User: The target is an HTH cro/C1-type domain-containing protein from Rhodobacterales.

Target sequence: MITGNQIRIARFALRWSVTELSEKSGVSVRTLKRIEATDSVPSASASTVQEIKKCLETSGIEFIGTPDDRPGIRIGEPKIPRA

Starting minibinder: SSSSFWSLYKFFPVPDDNGTYTLTPPREALRNERNRRRLKDFLKSMLEIDAKDPDSSLSPEDIASMEKFIAELQ

Folding the sequences together gives this model.
């Protein structure tokens, strides 16, 4: 489980716009903004959150901790090079 | 509006030596000049990215608070 704040920070760590995350994940801008504004586990469907998570992980993000225990991220090398 | 940036953003990313960002920095982390510079650079990057984002997610109030905080990290 990950929080909206973890998603937001991961996106900024990759230097991505909301527009770019929407394009890469297939999730709408409105849904992304709603998810990123949440300090806790997002209310969106599990499959929507998983699509966002997978997109960020493929680009080098590792999600660390839990919503209740030091939620964070680690930045590594992207698995798929940016075009 | 009169609230400090800290009350608006409870969690600041401060990378450790392994590149791990915690959303709740240790209290001592902000006493370290290197960590304050890293945080400042990250916040500036957020503002730059958001300013160029057609779907900007930061409010004018958020932006003003972040800019004030960046100035205070000197």
């Amino acid at each position: 489980m990950i929080t909206g704040n973890q998603i937001r920070i991961a996106r900024f760590a990759l230097r991505w716009s909301v527009t770019e995350l929407s394009e890469k994940s297939g999730v709408s801008v409105r849904t992304l903004k709603r998810i990123e504004a949440t300090d806790s586990v997002p209310s969106a469907s599990a499959s929507t959150v998983q699509e966002i998570k997978k997109c960020l992980e493929t680009s080098g993000i590792e999600f660390i901790g839990t919503p209740d225990d030091r939620p964070g991220i680690r930045i590594g090398e992207p698995k798929i090079p940016r075009a | 509006s009169s609230s400090s940036f800290w009350s608006l953003y409870k969690f600041f990313p401060v990378p450790d030596d392994n590149g791990t960002y915690t959303l709740t920095p240790p209290r001592e982390a902000l006493r370290n000049e290197r960590n304050r510079r890293r945080l400042k650079d990250f916040l500036k990057s957020m503002l730059e990215i958001d300013a160029k984002d057609p779907d900007s997610s930061l409010s004018p109030e958020d932006i003003a608070s972040m800019e004030k905080f960046i100035a205070e990290l000197q």

Every structure and binding effect discussed here is computed rather than measured.

How does the binder fare with Y to I at position 21 and D to H at position 55?

Expert: This mutant is favored by the calculation and becomes the running best. On the binder's second strand, I21 keeps the tyrosine's backbone pairing with target I73 and its packing on I73 and I75, and also reaches target I9. In a binder loop, H55 rests against target T19, where aspartate made a hydrogen bond. An aliphatic side chain may suit the isoleucine patch, though either substitution could supply the gain.

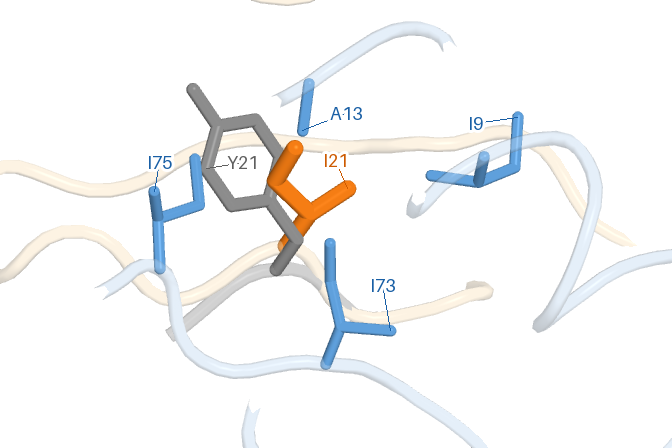
Y to I at position 21 near target I9, I73 and I75, with the old side chain gray, the new one orange and target residues blue. Each close-up shows one of several predicted models, with close polar atoms joined by dashes; the text goes by what most predictions agree on, which may be fewer bonds.

User: What about I to A at position 21 with H to T at position 55?

Expert: The pair is predicted to be deleterious. Binder A21 still pairs with the backbone of target I73 but gives up the packing on I9, I73 and I75. Binder T55 restores a hydrogen bond to target T19, which apparently cannot offset the lost hydrophobic contact.

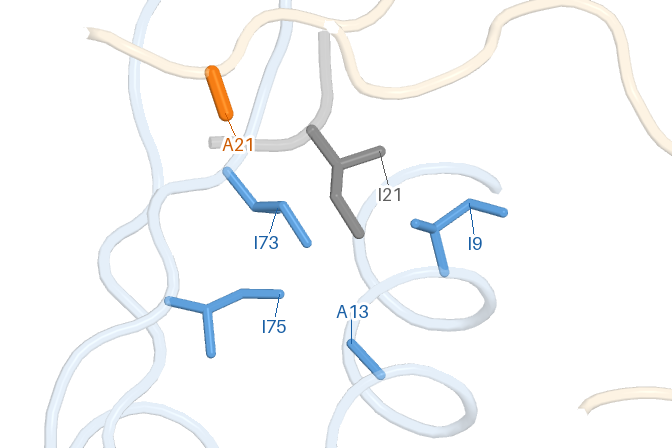
I to A at position 21, with target I9, I73 and I75.

User: And L to V at position 8 with I to V at position 21?

Expert: These are predicted to be neutral, so the running best stays. Binder V21 holds target I9 and I73 while losing I75, and loop position 8 stops grazing target D39. Valine seems to cover enough of the patch.

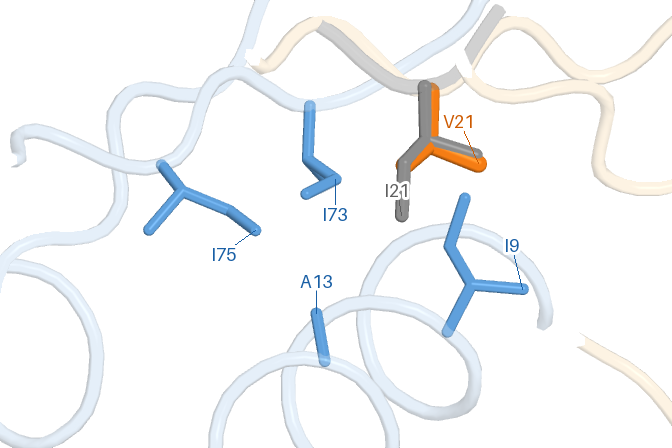
I to V at position 21, beside target I9, I73 and I75.

User: What happens with F to R at position 11 and T to E at position 22?

Expert: The mutant is less likely to bind, by the model. Binder position 11 loses a faint contact with target N5, while E22, like threonine, only skims target P71 and G72. These local changes explain little, although hydrogen bonds from binder Y9 to target R8 and binder K10 to target D39 also disappear.

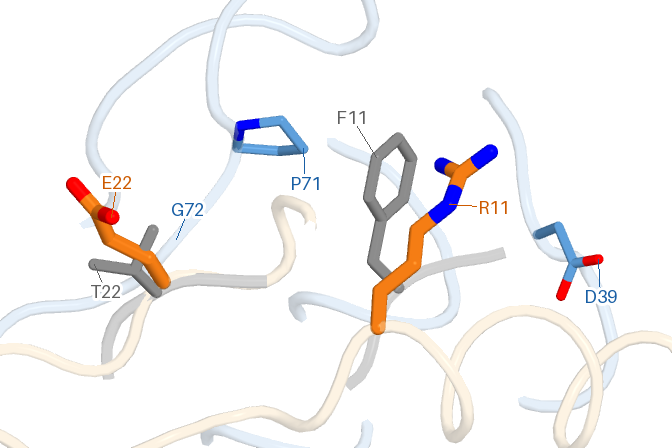
T to E at position 22 and F to R at position 11, with target D39, P71 and G72.

User: How about G to L at position 19 and F to I at position 42?

Expert: The calculation strongly disfavors them. Binder L19 keeps the backbone bond to target I75 and adds packing there. On the binder's second helix, however, F42 lies against target I9, F12 and A13, whereas isoleucine makes no lasting contact. Losing the ring's reach is a plausible cause.

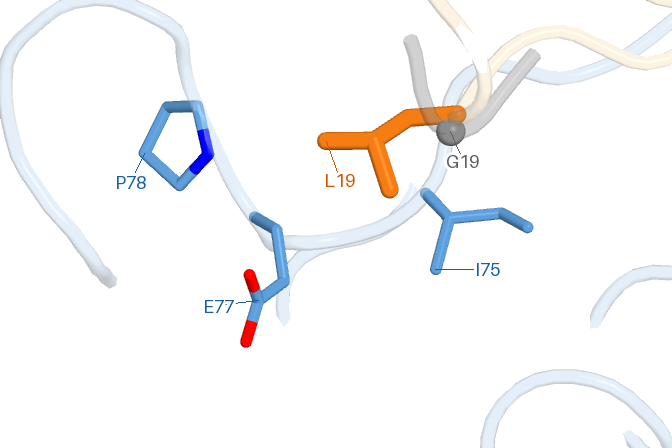
G to L at position 19, near target I75, E77 and P78.

User: What of Y to H at position 9 with L to Q at position 23?

Expert: This combination is predicted to be deleterious. Binder H9 loses the tyrosine's packing on target N5 and R8 and its hydrogen bond to R8. Binder Q23 remains paired with target P71 but leaves N5 and Q6. Either loss could matter.

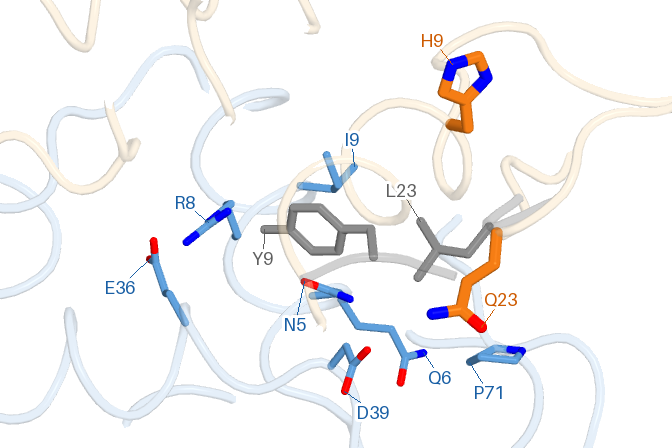
L to Q at position 23 and Y to H at position 9, with target N5, Q6, R8 and P71.

User: And T to D at position 20 with F to Y at position 42?

Expert: The mutant is disfavored by the calculation. Binder D20 turns a hydrogen bond with target R74 into a salt bridge. Binder Y42 bonds to the backbone of target I9 and A13 but loses F12. The new polar contacts may not repay the cost of stripping water from those groups.

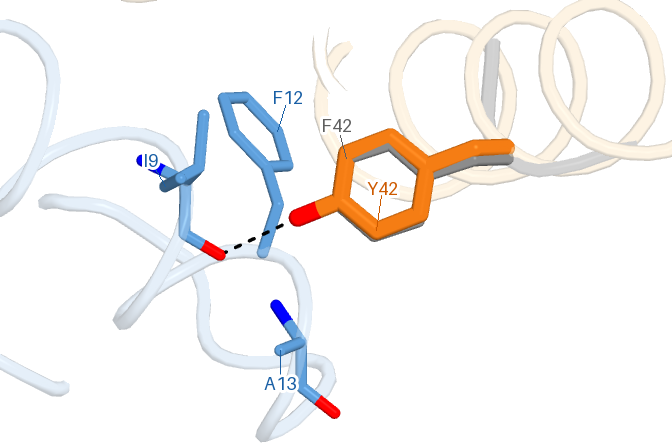
F to Y at position 42, beside target I9, F12 and A13.

User: What do L to N at position 23 and S to V at position 57 do?

Expert: They make binding much less likely, by the model. Binder N23 still touches target P71 but loses the backbone bond to it and the packing on N5 and Q6. Binder V57 lies against target V18 and K33, with no hydroxyl to keep serine's bond to R11. Both strand and loop appear less well anchored.

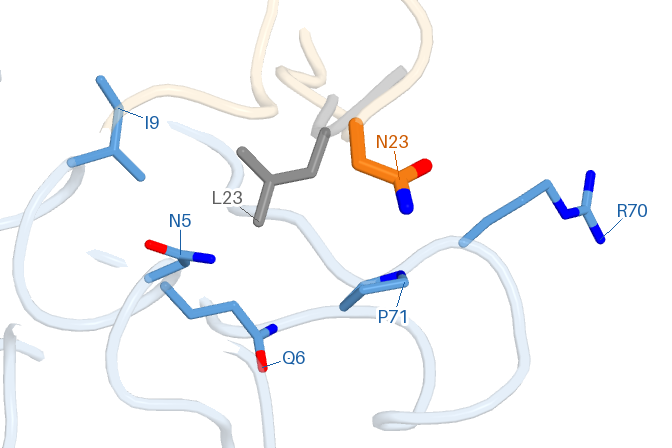
L to N at position 23, with target N5, Q6 and P71.

User: How do G to W at position 19 and M to I at position 46 compare?

Expert: They are predicted to be deleterious. Binder W19 keeps its backbone bond and spreads over target I75 through P78, and binder I46 touches target F12 as methionine did. Elsewhere, binder P13 leaves target I9, and binder Y9 and K10 lose their hydrogen bonds, perhaps outweighing the added surface.

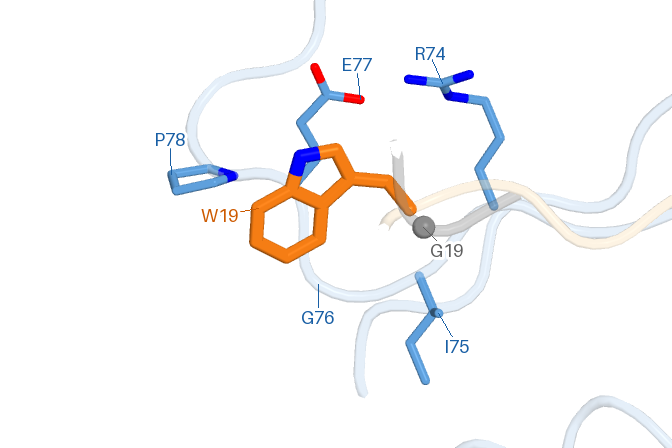
G to W at position 19, alongside target I75, G76, E77 and P78.

User: What about K to N at position 10 and I to Y at position 49?

Expert: This mutant is strongly disfavored by the calculation. Binder N10 bonds to target D39 through its side chain in place of the backbone. Binder Y49 keeps target F12 and R15, adding W16 and a bond to the R15 backbone, but binder D53 and H55 lose contacts with target T19. The larger ring may displace the neighboring loop.

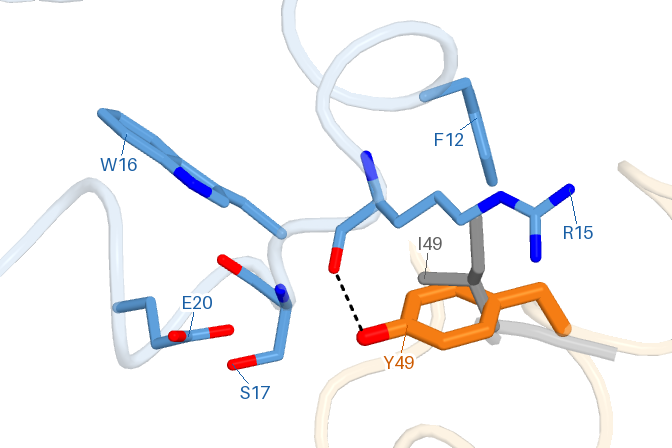
I to Y at position 49, near target F12, R15 and W16.

User: And L to A at position 23 with S to T at position 57?

Expert: The predicted effect is strongly deleterious. Binder A23 merely brushes target P71, without leucine's backbone bond or its packing on N5 and Q6. Binder T57 preserves the bond to target R11, so the shortened strand residue is the likelier cause.

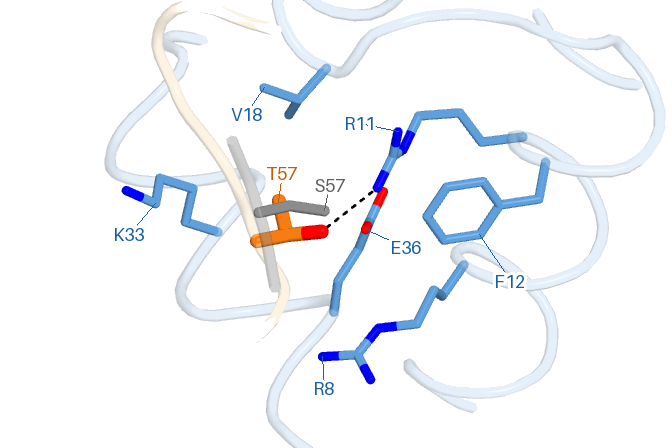
S to T at position 57, with target R11, V18 and K33.

User: What follows from L to P at position 23 and D to N at position 53?

Expert: Binding becomes far less likely, by the model, and the binder shifts on the target. Binder P23 meets target R70 in place of N5, Q6 and P71. Proline has no backbone amide hydrogen, which probably hinders strand pairing. Binder N53 bonds to target S17 and T19 but loses aspartate's bond to the V18 backbone.

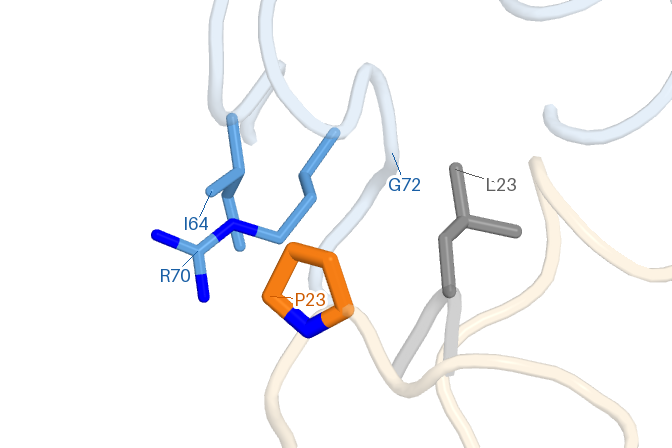
L to P at position 23, with the old binder overlaid on the new pose, near target I64, R70 and G72.

User: How about P to Q at position 13 and D to V at position 62?

Expert: The calculation disfavors this pair. On the binder's first strand, P13 sits against target I9, while glutamine only skims that area. Binder G19 and T20 also lose hydrogen bonds to target I75 and R74, suggesting looser strand contacts. Position 62, on the binder's third helix, has no stable target contact either way.

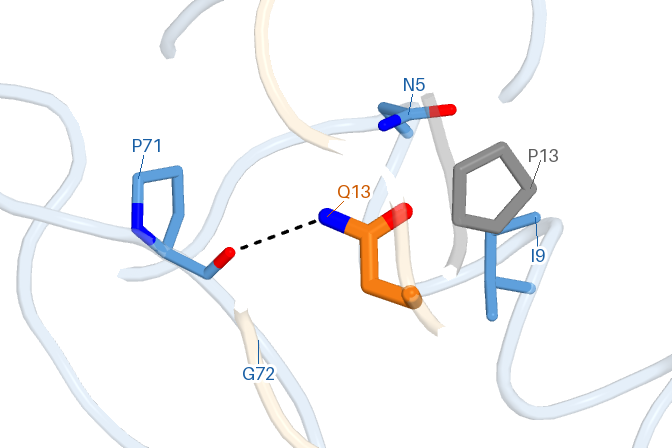
P to Q at position 13, with target N5, I9 and P71.

User: What about F to Y at position 42 together with I to L at position 49?

Expert: Together they are predicted to be strongly deleterious. Binder Y42 bonds to the backbone of target I9 but loses phenylalanine's packing on I9, F12 and A13. Binder L49 retains target F12 and R15. The lost aromatic packing is a likely contributor, though leucine's different shape may add to the cost.

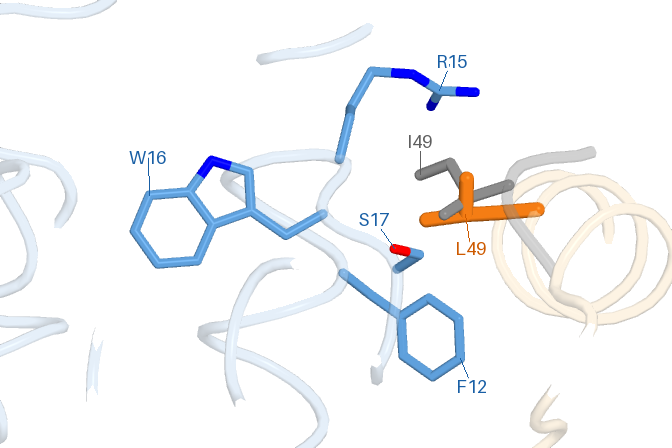
I to L at position 49, beside target F12 and R15.

User: And P to Q at position 13 with L to D at position 23?

Expert: This mutant is less likely to bind, by the model. Binder D23 touches target R70 and P71 but gives up N5, Q6 and the backbone pairing. Binder Q13 trades packing on target I9 for a bond to the P71 backbone, possibly a partial compensation.

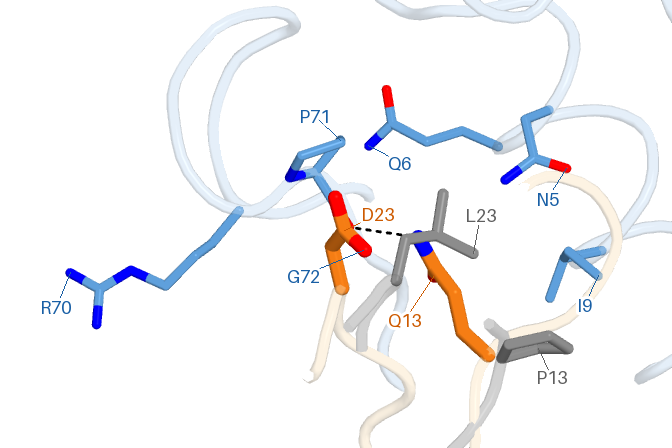
L to D at position 23 and P to Q at position 13, with target N5, Q6, I9, R70 and P71.

User: What happens with L to N at position 23 and I to V at position 49?

Expert: The pair is disfavored by the calculation. Binder N23 loses leucine's packing and backbone bond, hardly reaching target R70 and P71. Binder V49 keeps isoleucine's contacts with target F12 and R15, which points toward position 23 as the cause.

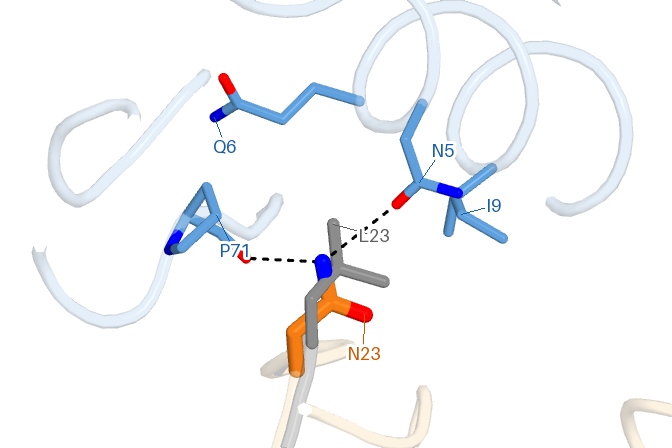
L to N at position 23, near target N5, Q6, I9 and P71.

User: How about T to V at position 20 and S to I at position 45?

Expert: They are predicted to be beneficial, and both join the running best. Binder V20 packs against target R74 in place of a hydrogen bond. On the binder's second helix, I45 reaches target R15, where serine had no stable contact. Both may exploit the nonpolar stretch of an arginine side chain, though their contributions cannot be separated.

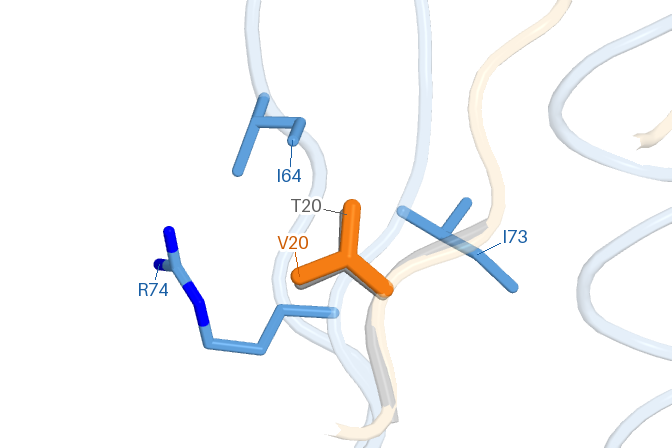
T to V at position 20, with target I64, I73 and R74.

User: And I to V at position 49 with L to I at position 58?

Expert: The calculation favors this mutant, making it the running best. Binder V49 still lies against target F12 and R15, and binder I58 touches target F12 as leucine did. The partners are unchanged, so the contacts do not explain the gain.

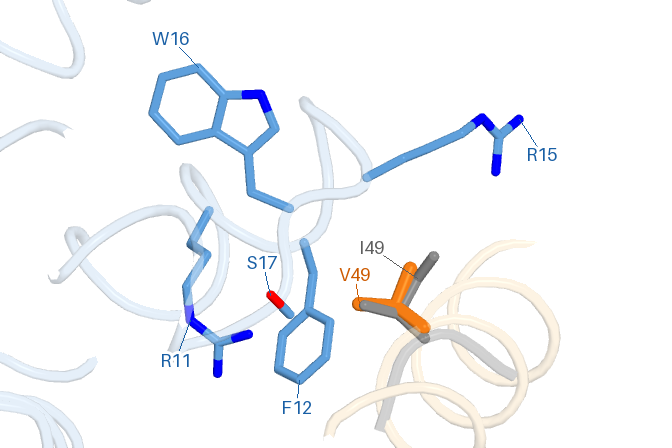
I to V at position 49, near target F12 and R15.

User: What about S to A at position 3 and W to Y at position 6?

Expert: The mutant is much less likely to bind, by the model, and is not kept. Neither binder position has a lasting target contact before or after. Nearby, binder Y9 loses its packing on target N5 and its bond to R8, so the effect may be indirect, through the shape of that loop.

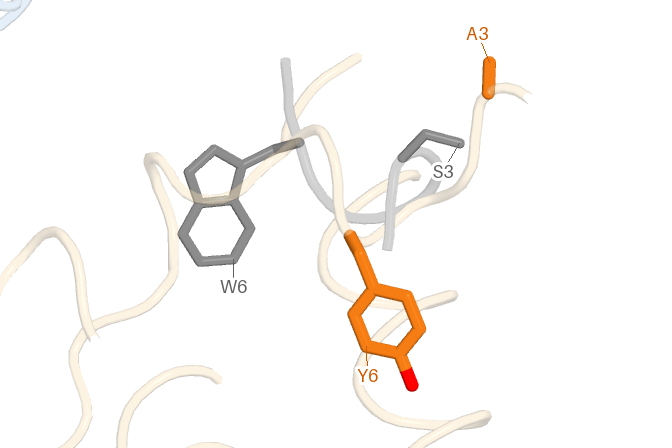
W to Y at position 6 and S to A at position 3, with the old binder overlaid on the new pose and no target residue near enough to draw.

User: Which design is best overall?

Expert: The best is this sequence: SSSSFWSLYKFFPVPDDNGVITLTPPREALRNERNRRRLKDFLKIMLEVDAKDPHSSISPEDIASMEKFIAELQ

It carries T to V at position 20, Y to I at position 21, S to I at position 45, I to V at position 49, D to H at position 55 and L to I at position 58. The calculation strongly favors it over the start and predicts its interface with confidence.

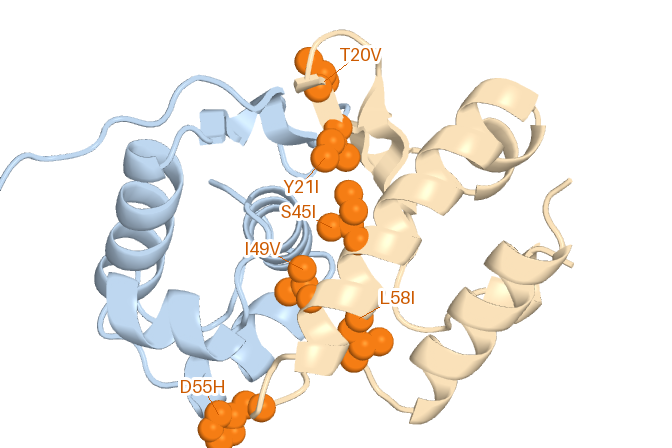
The whole final complex, with the target pale blue, the binder pale orange and side chains that differ from the start as orange spheres.

User: What does this target want from a binder?

Expert: The predictions favor a binder strand whose positions 19, 21 and 23 pair with the backbone of target I75, I73 and P71. Because substitutions come in pairs, individual preferences are inferred. Binder position 21 suits isoleucine or valine against the target's isoleucine patch, and position 23 suits leucine against target N5, Q6, I9 and P71. Every mutant replacing that leucine is disfavored.

Around target F12, the model favors phenylalanine at binder position 42, supported by M46, V49 and I58. It also favors branched nonpolar residues at binder positions 20 and 45, against target R74 and R15, and retaining binder P13 against target I9. The loops supply hydrogen bonds: binder Y9 to target R8, binder D53 to target V18 and T19, and binder S57 to target R11.

The predictions argue against polar residues, alanine or proline at binder position 23, alanine at 21, isoleucine or tyrosine at 42, bulky residues at 19, and tyrosine or leucine at 49. They also advise care with the binder's N-terminal loop, even where it has no steady contact with the target.